Researcher: The target is microsporidian POP5, a protein subunit of ribonuclease P/MRP: MVRQKMRYIAVRIRFEKERNISLETSLLPFLKAKLMDDYGVSGLSKAGHLSVVEYMKHCKIALIRCDVSGYKNLLFTLATIGELNGLKCSMSTIWVSGILKKAMKRILKYVNAEKSMAKAMSK

The starting nanobody, numbered sequentially along its chain, is: QVQLQQSGGGLVQAGGSLRLSCAASGRTDDILSVGWFRQAPGKEREFVGGIGRVFGSTTYADSVRGRFTISRDDAKATVYLQMNSLKPEDTAVYYCATRSRGYDIRSAEYYDIWGQGTQVTVSS

Structure prediction before any mutation:
Amino acid sequence: MVRQKMRYIAVRIRFEKERNISLETSLLPFLKAKLMDDYGVSGLSKAGHLSVVEYMKHCKIALIRCDVSGYKNLLFTLATIGELNGLKCSMSTIWVSGILKKAMKRILKYVNAEKSMAKAMSK
Amino acid sequence: QVQLQQSGGGLVQAGGSLRLSCAASGRTDDILSVGWFRQAPGKEREFVGGIGRVFGSTTYADSVRGRFTISRDDAKATVYLQMNSLKPEDTAVYYCATRSRGYDIRSAEYYDIWGQGTQVTVSS
């Protein structure tokens, strides 16, 4: 079996109302359903081995893995999400990479920048 | 191929502490998370807690939150479950497992490699 190239997508999730919600059980089924709505069976199929690598609930960042053939469709679907589990939200793509370690580095850089901005604004 | 070797466990009085270890060997590159599950006699296997491979994000079942802590030592490829303030209802066989697919860190169905199990018995 030929090994398929993957894409790692780091997504920051913001909710209109700050709530401590669990996304572990709902995020991927929701993404699959919306990919189906947006692109049909063929478009969902291109995402292949769609997985949540890790969800960092403290900063609401999800690291998602999919096949390279479906990542552009996934990016569009992510950008058009406005609601999860009845809660209004938005999703911002932090980084897309074929290399997990590069995605890790960018997430850490993003988190540190957000902490610095939050500290400056709280003064 | 991933192989998991568990250690720790045993008999402890209520209020006591134990630390379980789960050492991974073999091909660990595809592991997304390590989960701890437990099964008491006559009950279904239940999720205890889990830790993500990339950032070490932890998730705990409500029944153990604040009492159990999951940590890891990447150099030893080992994950630990520190169990404090143990209660008789914590008595069970504890399993570590690795997840290489899916999305629900809490769901046993996404865990494909399992450790051998370690008995924990908490006397009242």
């Amino acid at each position: 079996m030929v090994r398929q190239k993957m894409r790692y997508i780091a997504v920051r999730i913001r909710f209109e109302k700050e709530r401590n919600i669990s996304l572990e059980t709902s995020l991927l089924p929701f993404l699959k359903a919306k990919l189906m709505d947006d692109y049909g069976v063929s478009g969902l199929s291109k995402a292949g081995h769609l997985s949540v690598v890790e969800y960092m609930k403290h900063c609401k960042i999800a690291l998602i893995r999919c096949d390279v053939s479906g990542y552009k469709n996934l990016l569009f679907t992510l950008a058009t999400i406005g609601e999860l589990n009845g809660l209004k939200c938005s999703m911002s793509t932090i980084w897309v990479s074929g290399i997990l370690k590069k995605a890790m580095k960018r997430i850490l850089k993003y988190v540190n920048a957000e902490k610095s901005m939050a500290k400056a604004m709280s003064k | 191929q991933v192989q998991l070797q568990q250690s720790g466990g045993g008999l402890v009085q209520a209020g006591g502490s134990l630390r379980l270890s789960c050492a991974a060997s073999g091909r660990t590159d595809d592991i997304l998370s390590v989960g701890w599950f437990r099964q008491a006699p006559g009950k279904e296997r239940e999720f205890v807690g889990g830790i993500g491979r990339v950032f070490g994000s932890t998730t705990y079942a409500d029944s153990v939150r604040g009492r159990f802590t999951i940590s890891r030592d990447d150099a030893k490829a080992t994950v630990y479950l520190q169990m404090n303030s143990l209660k008789p209802e914590d008595t069970a066989v504890y399993y570590c497992a690795t997840r290489s697919r899916g999305y629900d860190i809490r769901s046993a169905e996404y865990y494909d490699i399992w450790g051998q199990g370690t008995q924990v018995t908490v006397s009242s």

Where do they meet?

Modeller: The site centres on the target's strand residues Ser51 to Glu54, with Met56 and Arg65 nearby. The binder's CDR2 also reaches helical Met104, Ile107 and Leu108, while CDR3 reaches Leu28 and Pro29. All structures and outcomes here are computed, and none is confirmed by experiment.

Researcher: What comes of changing the binder's arginine 99 to glycine and tyrosine 103 to aspartate, both in CDR3?

Modeller: That ranks worse than the start. Arg99 hydrogen-bonds to the target backbone at Val52 and Val53, which glycine has no side chain to do, and Tyr103 lies against target Leu28, Pro29 and Val52. The variant has no reliable pose, and either mutation could be responsible.

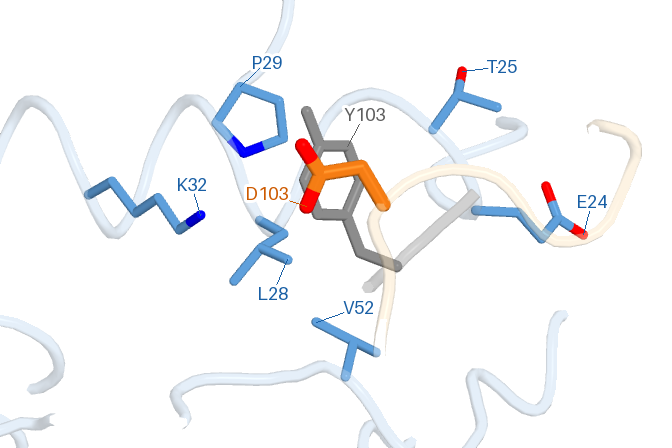
Tyrosine 103 to aspartate, with the old side chain gray, the new one orange, and target residues including Leu28, Pro29 and Val52 blue. Dashes in these pictures mark polar contacts in a single prediction; the description keeps to bonds found in a majority of the models.

Researcher: And leucine 32 to lysine in CDR1, with threonine 59 to leucine in CDR2?

Modeller: It scores far below the start. Leu32 rests against target Val53 and Arg65, while Thr59 only grazes the target. Lysine may be repelled by Arg65, though its placement is uncertain.

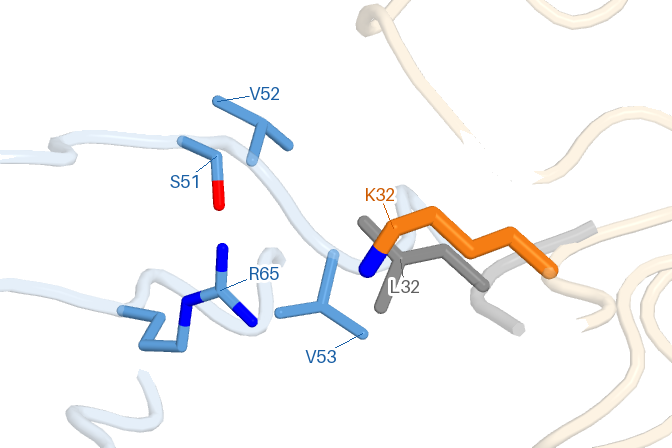
Leucine 32 to lysine, near target Val53 and Arg65.

Researcher: What about leucine 32 to threonine with tyrosine 103 to aspartate?

Modeller: This trial comes out behind. Both replacements are smaller and more polar, so they may cover target Val53 and Leu28 less well, but no dependable pose confirms that.

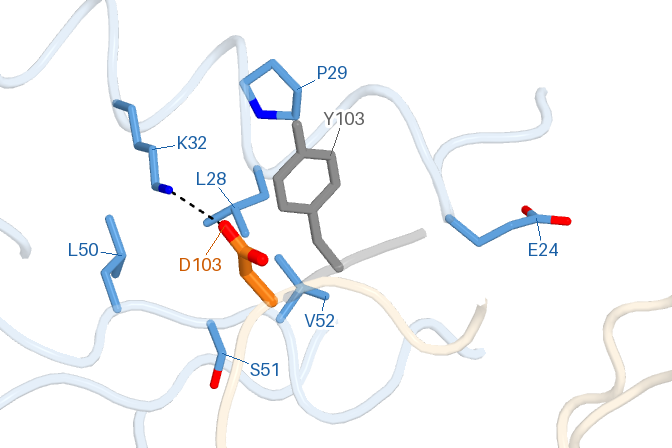
Tyrosine 103 to aspartate, near target Leu28, Pro29 and Val52.

Researcher: Tyrosine 103 to isoleucine, with neighbouring aspartate 104 to glutamate?

Modeller: The pair ranks far worse. It removes the ring beside target Pro29 and lengthens the acid touching target Thr25. The new contacts are unresolved, leaving the cause open.

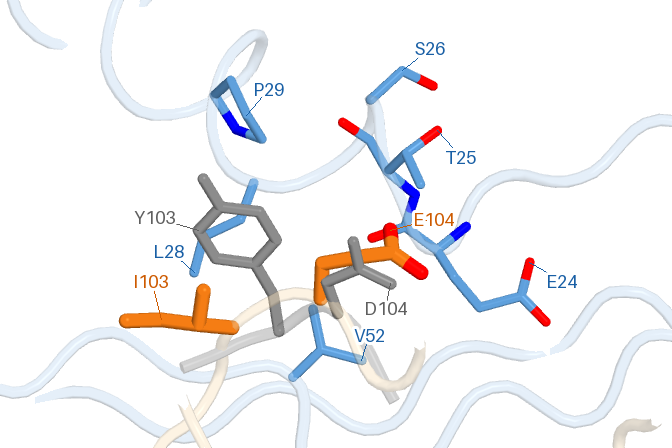
Tyrosine 103 to isoleucine and aspartate 104 to glutamate, laid onto the earlier pose near target Thr25, Leu28 and Pro29.

Researcher: How about leucine 32 to phenylalanine, with valine 54 to proline in CDR2?

Modeller: That is expected to hurt. The binder's Val54 touches target Leu100 and Met104, and its backbone hydrogen-bonds to target Glu54. Proline lacks an amide hydrogen and phenylalanine may crowd target Val53, but without a trustworthy pose both explanations are tentative.

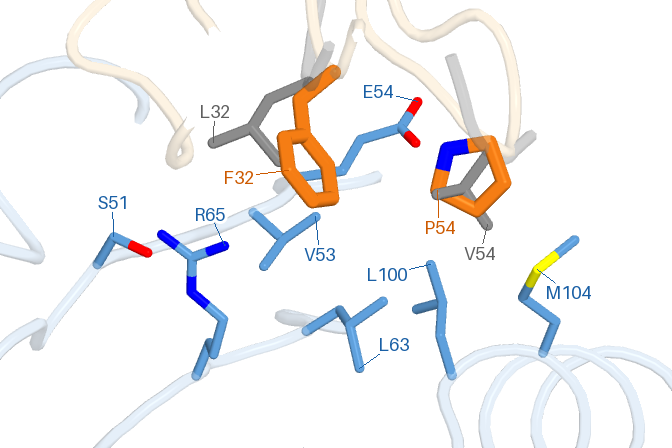
Valine 54 to proline and leucine 32 to phenylalanine, near target Val53, Glu54 and Met104.

Researcher: Leucine 32 to aspartate, with serine 100 to lysine in CDR3?

Modeller: It scores below the start. Both original residues meet target Arg65, Ser100 through its backbone. The geometry is uncertain, but losing leucine's nonpolar surface or bringing lysine near arginine could be costly.

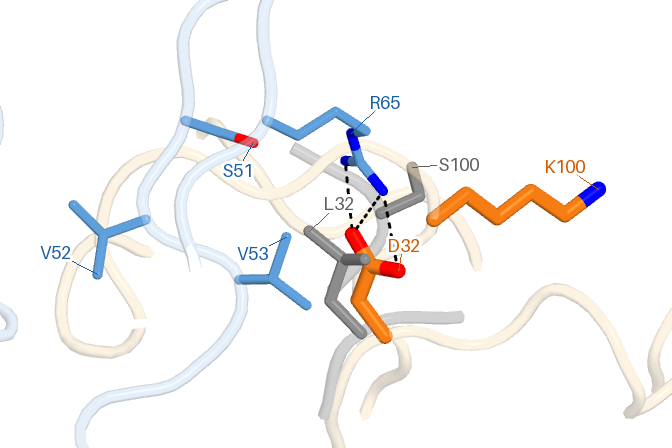
Leucine 32 to aspartate and serine 100 to lysine, near target Val53 and Arg65.

Researcher: Glycine 56 to histidine in CDR2, with tyrosine 103 to aspartate?

Modeller: This ranks better and becomes the best design so far. His56 only brushes target Glu54, where glycine had a backbone hydrogen bond, and Asp103 still touches target Leu28 and Val52. The binder's Asp30 gains a salt bridge to target Arg3, and its Arg53 gains a backbone bond to Glu54, although Phe55 and Ser57 give up some contacts. The benefit may lie in that rearrangement. Asp103's earlier setbacks may therefore reflect its partner mutations.

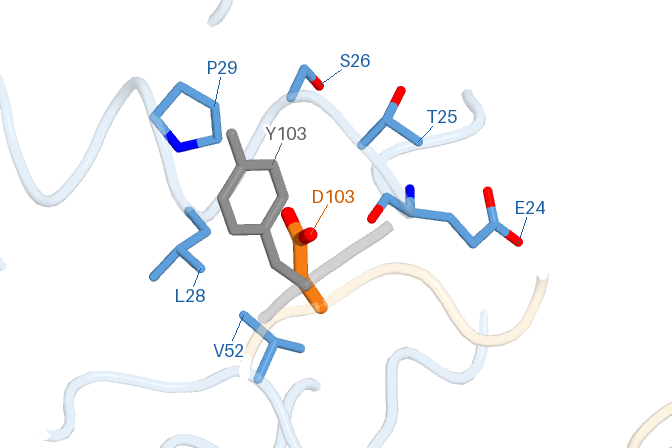
Tyrosine 103 to aspartate, near target Thr25, Leu28 and Val52.

Researcher: From there, arginine 99 to isoleucine and glycine 102 to tyrosine, in CDR3?

Modeller: The variant falls far behind in the prediction and cannot be placed reliably. Isoleucine cannot make Arg99's side-chain hydrogen bonds. Gly102's backbone bonds to target Ser51 and Val52, a close approach that may leave no room for a ring.

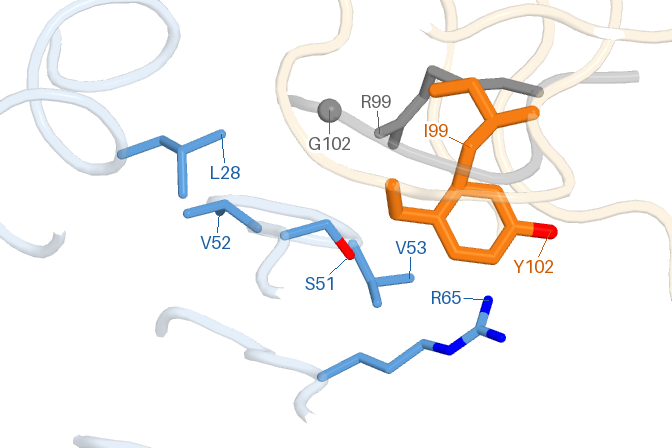
Glycine 102 to tyrosine and arginine 99 to isoleucine, near target Ser51, Val52 and Val53.

Researcher: Leucine 32 to threonine, with serine 100 to arginine?

Modeller: That ranks far worse. No clear pose emerges, but threonine offers target Val53 less nonpolar surface, and arginine may repel target Arg65.

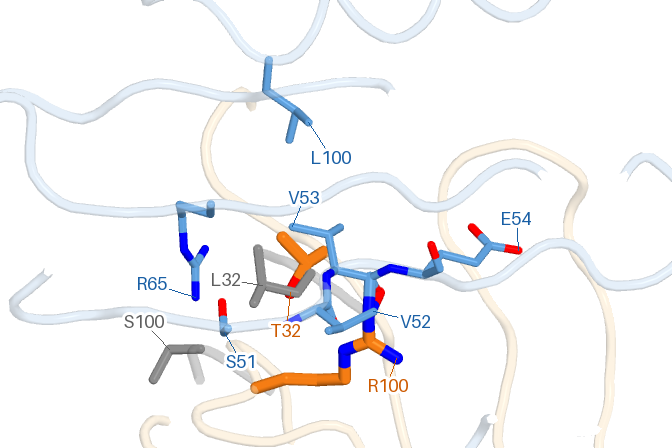
Leucine 32 to threonine and serine 100 to arginine, near target Val53 and Arg65.

Researcher: In CDR2, arginine 53 to lysine and phenylalanine 55 to proline?

Modeller: They are expected to hurt considerably. Both original backbones bond to target Glu54, while Arg53 lies along target Leu100 and Met104, and Phe55 against Met56 and the helix. Proline could interrupt that bonding, though the variant's structure is uncertain.

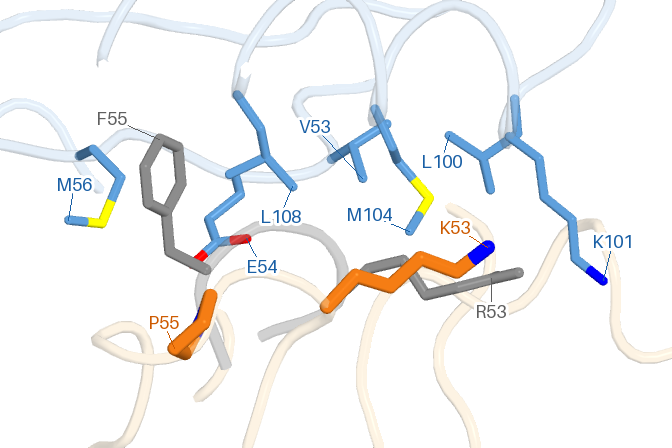
Phenylalanine 55 to proline and arginine 53 to lysine, laid onto the earlier pose near target Glu54, Met56 and Met104.

Researcher: Aspartate 30 to tyrosine in CDR1, with serine 100 to threonine?

Modeller: This comes out ahead, and both mutations carry forward. Tyr30 trades the salt bridge with target Arg3 for a hydrogen bond to the backbone of target Gln4. Thr100 keeps the backbone bond to Arg65, and the binder's Phe55 and Ser57 regain contacts with Glu54. Neither mutation can be credited alone.

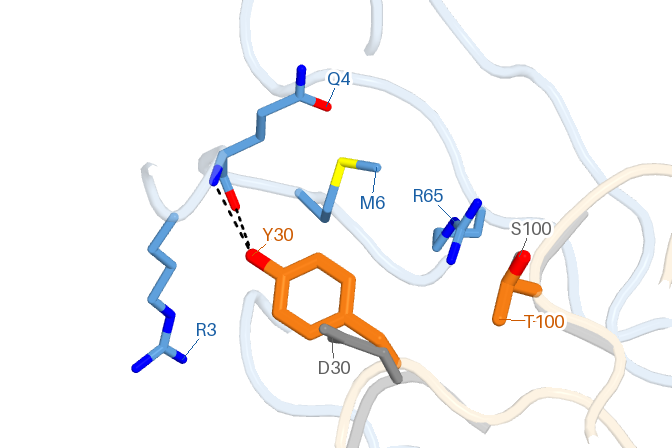
Aspartate 30 to tyrosine and serine 100 to threonine, near target Arg3, Gln4 and Arg65.

Researcher: Aspartate 29 to serine in CDR1, with phenylalanine 55 to tyrosine?

Modeller: It scores far below the best design so far. Asp29's backbone bonds to target Tyr8, and Phe55 sits among target Met56, Cys59, Ile107, Leu108 and Val111. A hydroxyl may suit that greasy patch poorly, but there is no credible pose to check.

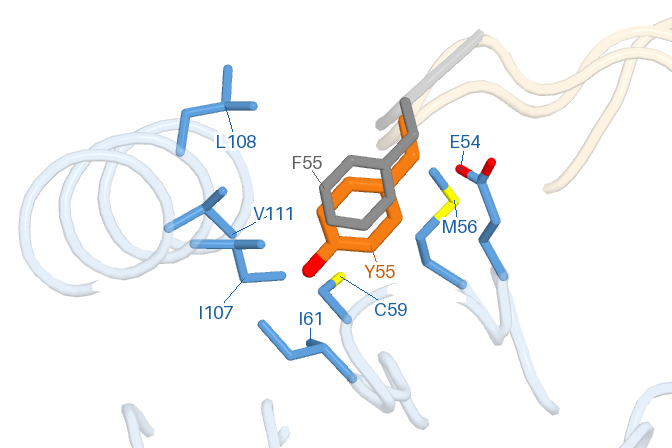
Phenylalanine 55 to tyrosine, laid onto the earlier pose near target Met56, Ile107 and Val111.

Researcher: Leucine 32 to valine, with glycine 102 to aspartate?

Modeller: This trial ranks far worse, with its placement unresolved. Valine may fall short of target Val53, and aspartate may disrupt the backbone pairing with target Val52.

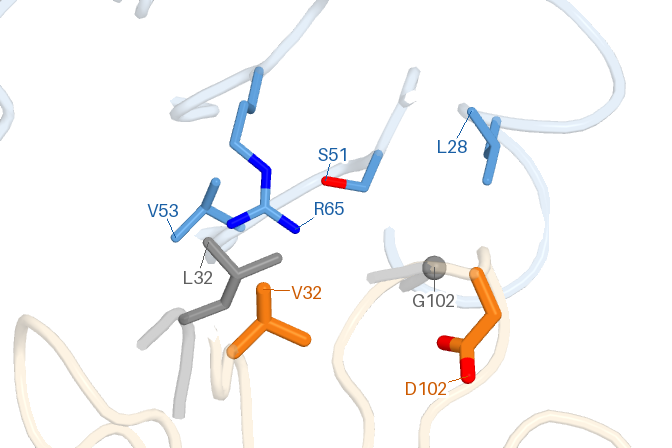
Glycine 102 to aspartate and leucine 32 to valine, near target Ser51, Val53 and Arg65.

Researcher: Threonine 100 to leucine, with aspartate 103 back to tyrosine?

Modeller: That comes out far behind. Leu100 keeps the backbone bond to target Arg65, and Tyr103 adds contact with target Glu24, Thr25 and Pro29. Elsewhere, the binder's Phe55 and Ser57 lose contacts with Glu54, and Asp104 leaves Thr25. These mixed changes do not readily explain so large a drop.

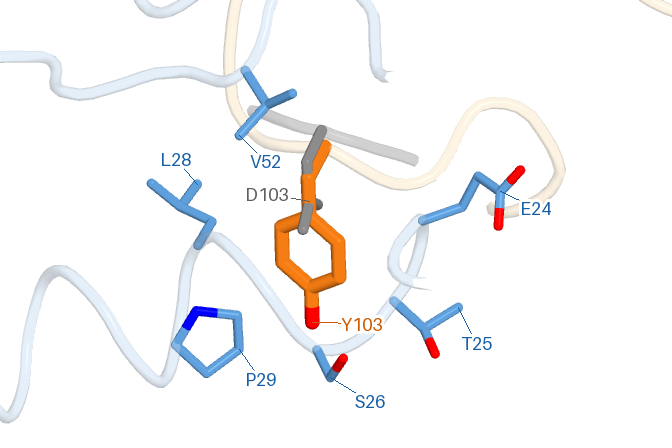
Aspartate 103 to tyrosine, near target Glu24, Thr25, Leu28 and Pro29.

Researcher: Phenylalanine 55 to isoleucine, with histidine 56 back to glycine?

Modeller: The pair scores above the best design so far and is kept. Ile55 retains the backbone bond to target Glu54 and contact with Met56 but leaves the helix, while Gly56, like histidine, only skims Glu54. The binder's Val54 now settles against Glu54 and Met56, and Ser57 loses its backbone bond. Those shifts also occur in the previous trial, so the contacts alone do not explain the gain.

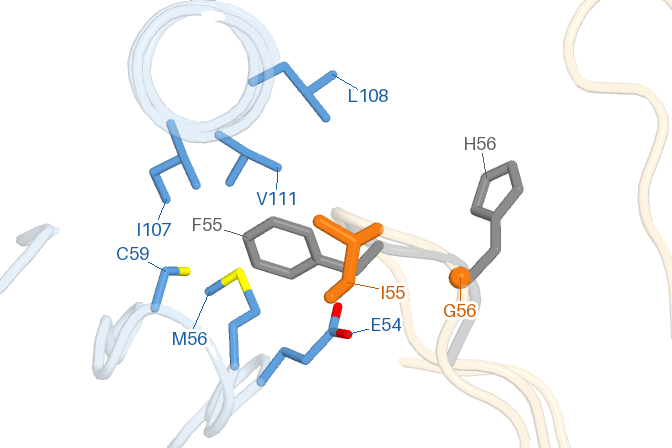
Phenylalanine 55 to isoleucine and histidine 56 to glycine, near target Glu54, Met56 and Ile107.

Researcher: Arginine 53 to phenylalanine, with threonine 100 to aspartate?

Modeller: It ranks far worse and has no dependable pose. A rigid ring may fit target Leu100 and Met104 less well than arginine's flexible chain. Aspartate might seem to complement target Arg65, but no benefit shows in this pairing.

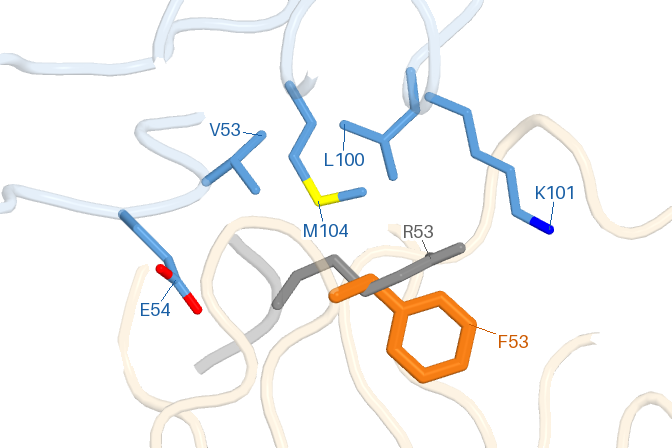
Arginine 53 to phenylalanine, near target Glu54, Leu100 and Met104.

Researcher: Which design is best overall?

Modeller: The one carrying aspartate 30 to tyrosine, phenylalanine 55 to isoleucine, serine 100 to threonine and tyrosine 103 to aspartate. It ranks far better than the start, with a confidently predicted interface: QVQLQQSGGGLVQAGGSLRLSCAASGRTDYILSVGWFRQAPGKEREFVGGIGRVIGSTTYADSVRGRFTISRDDAKATVYLQMNSLKPEDTAVYYCATRTRGDDIRSAEYYDIWGQGTQVTVSS

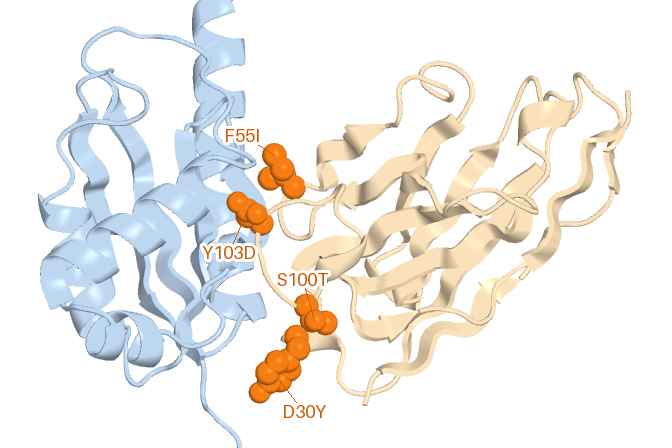
The whole final complex, with the target pale blue, the binder pale orange and side chains that differ from the start as orange spheres.

Researcher: What does this target want from a binder?

Modeller: The predictions favor hydrogen bonds along its strand, flanked by nonpolar contact. The binder's Arg99 and Gly102 engage the target backbone around Val52, while the backbones of binder residues 53 to 55 meet target Glu54. Around those bonds, they favor leucine at binder position 32, arginine at 53, aliphatic side chains at 54 and 55, and a small hydroxyl-bearing residue at 100. Tyr30 and Asp103 suit the edges in this combination.

They disfavor proline at 54 or 55, tyrosine at 55, a side chain at 102, large or charged residues at 100, and replacing Leu32, Arg53 or Arg99. Every trial pairs mutations, so each single-position preference remains an inference.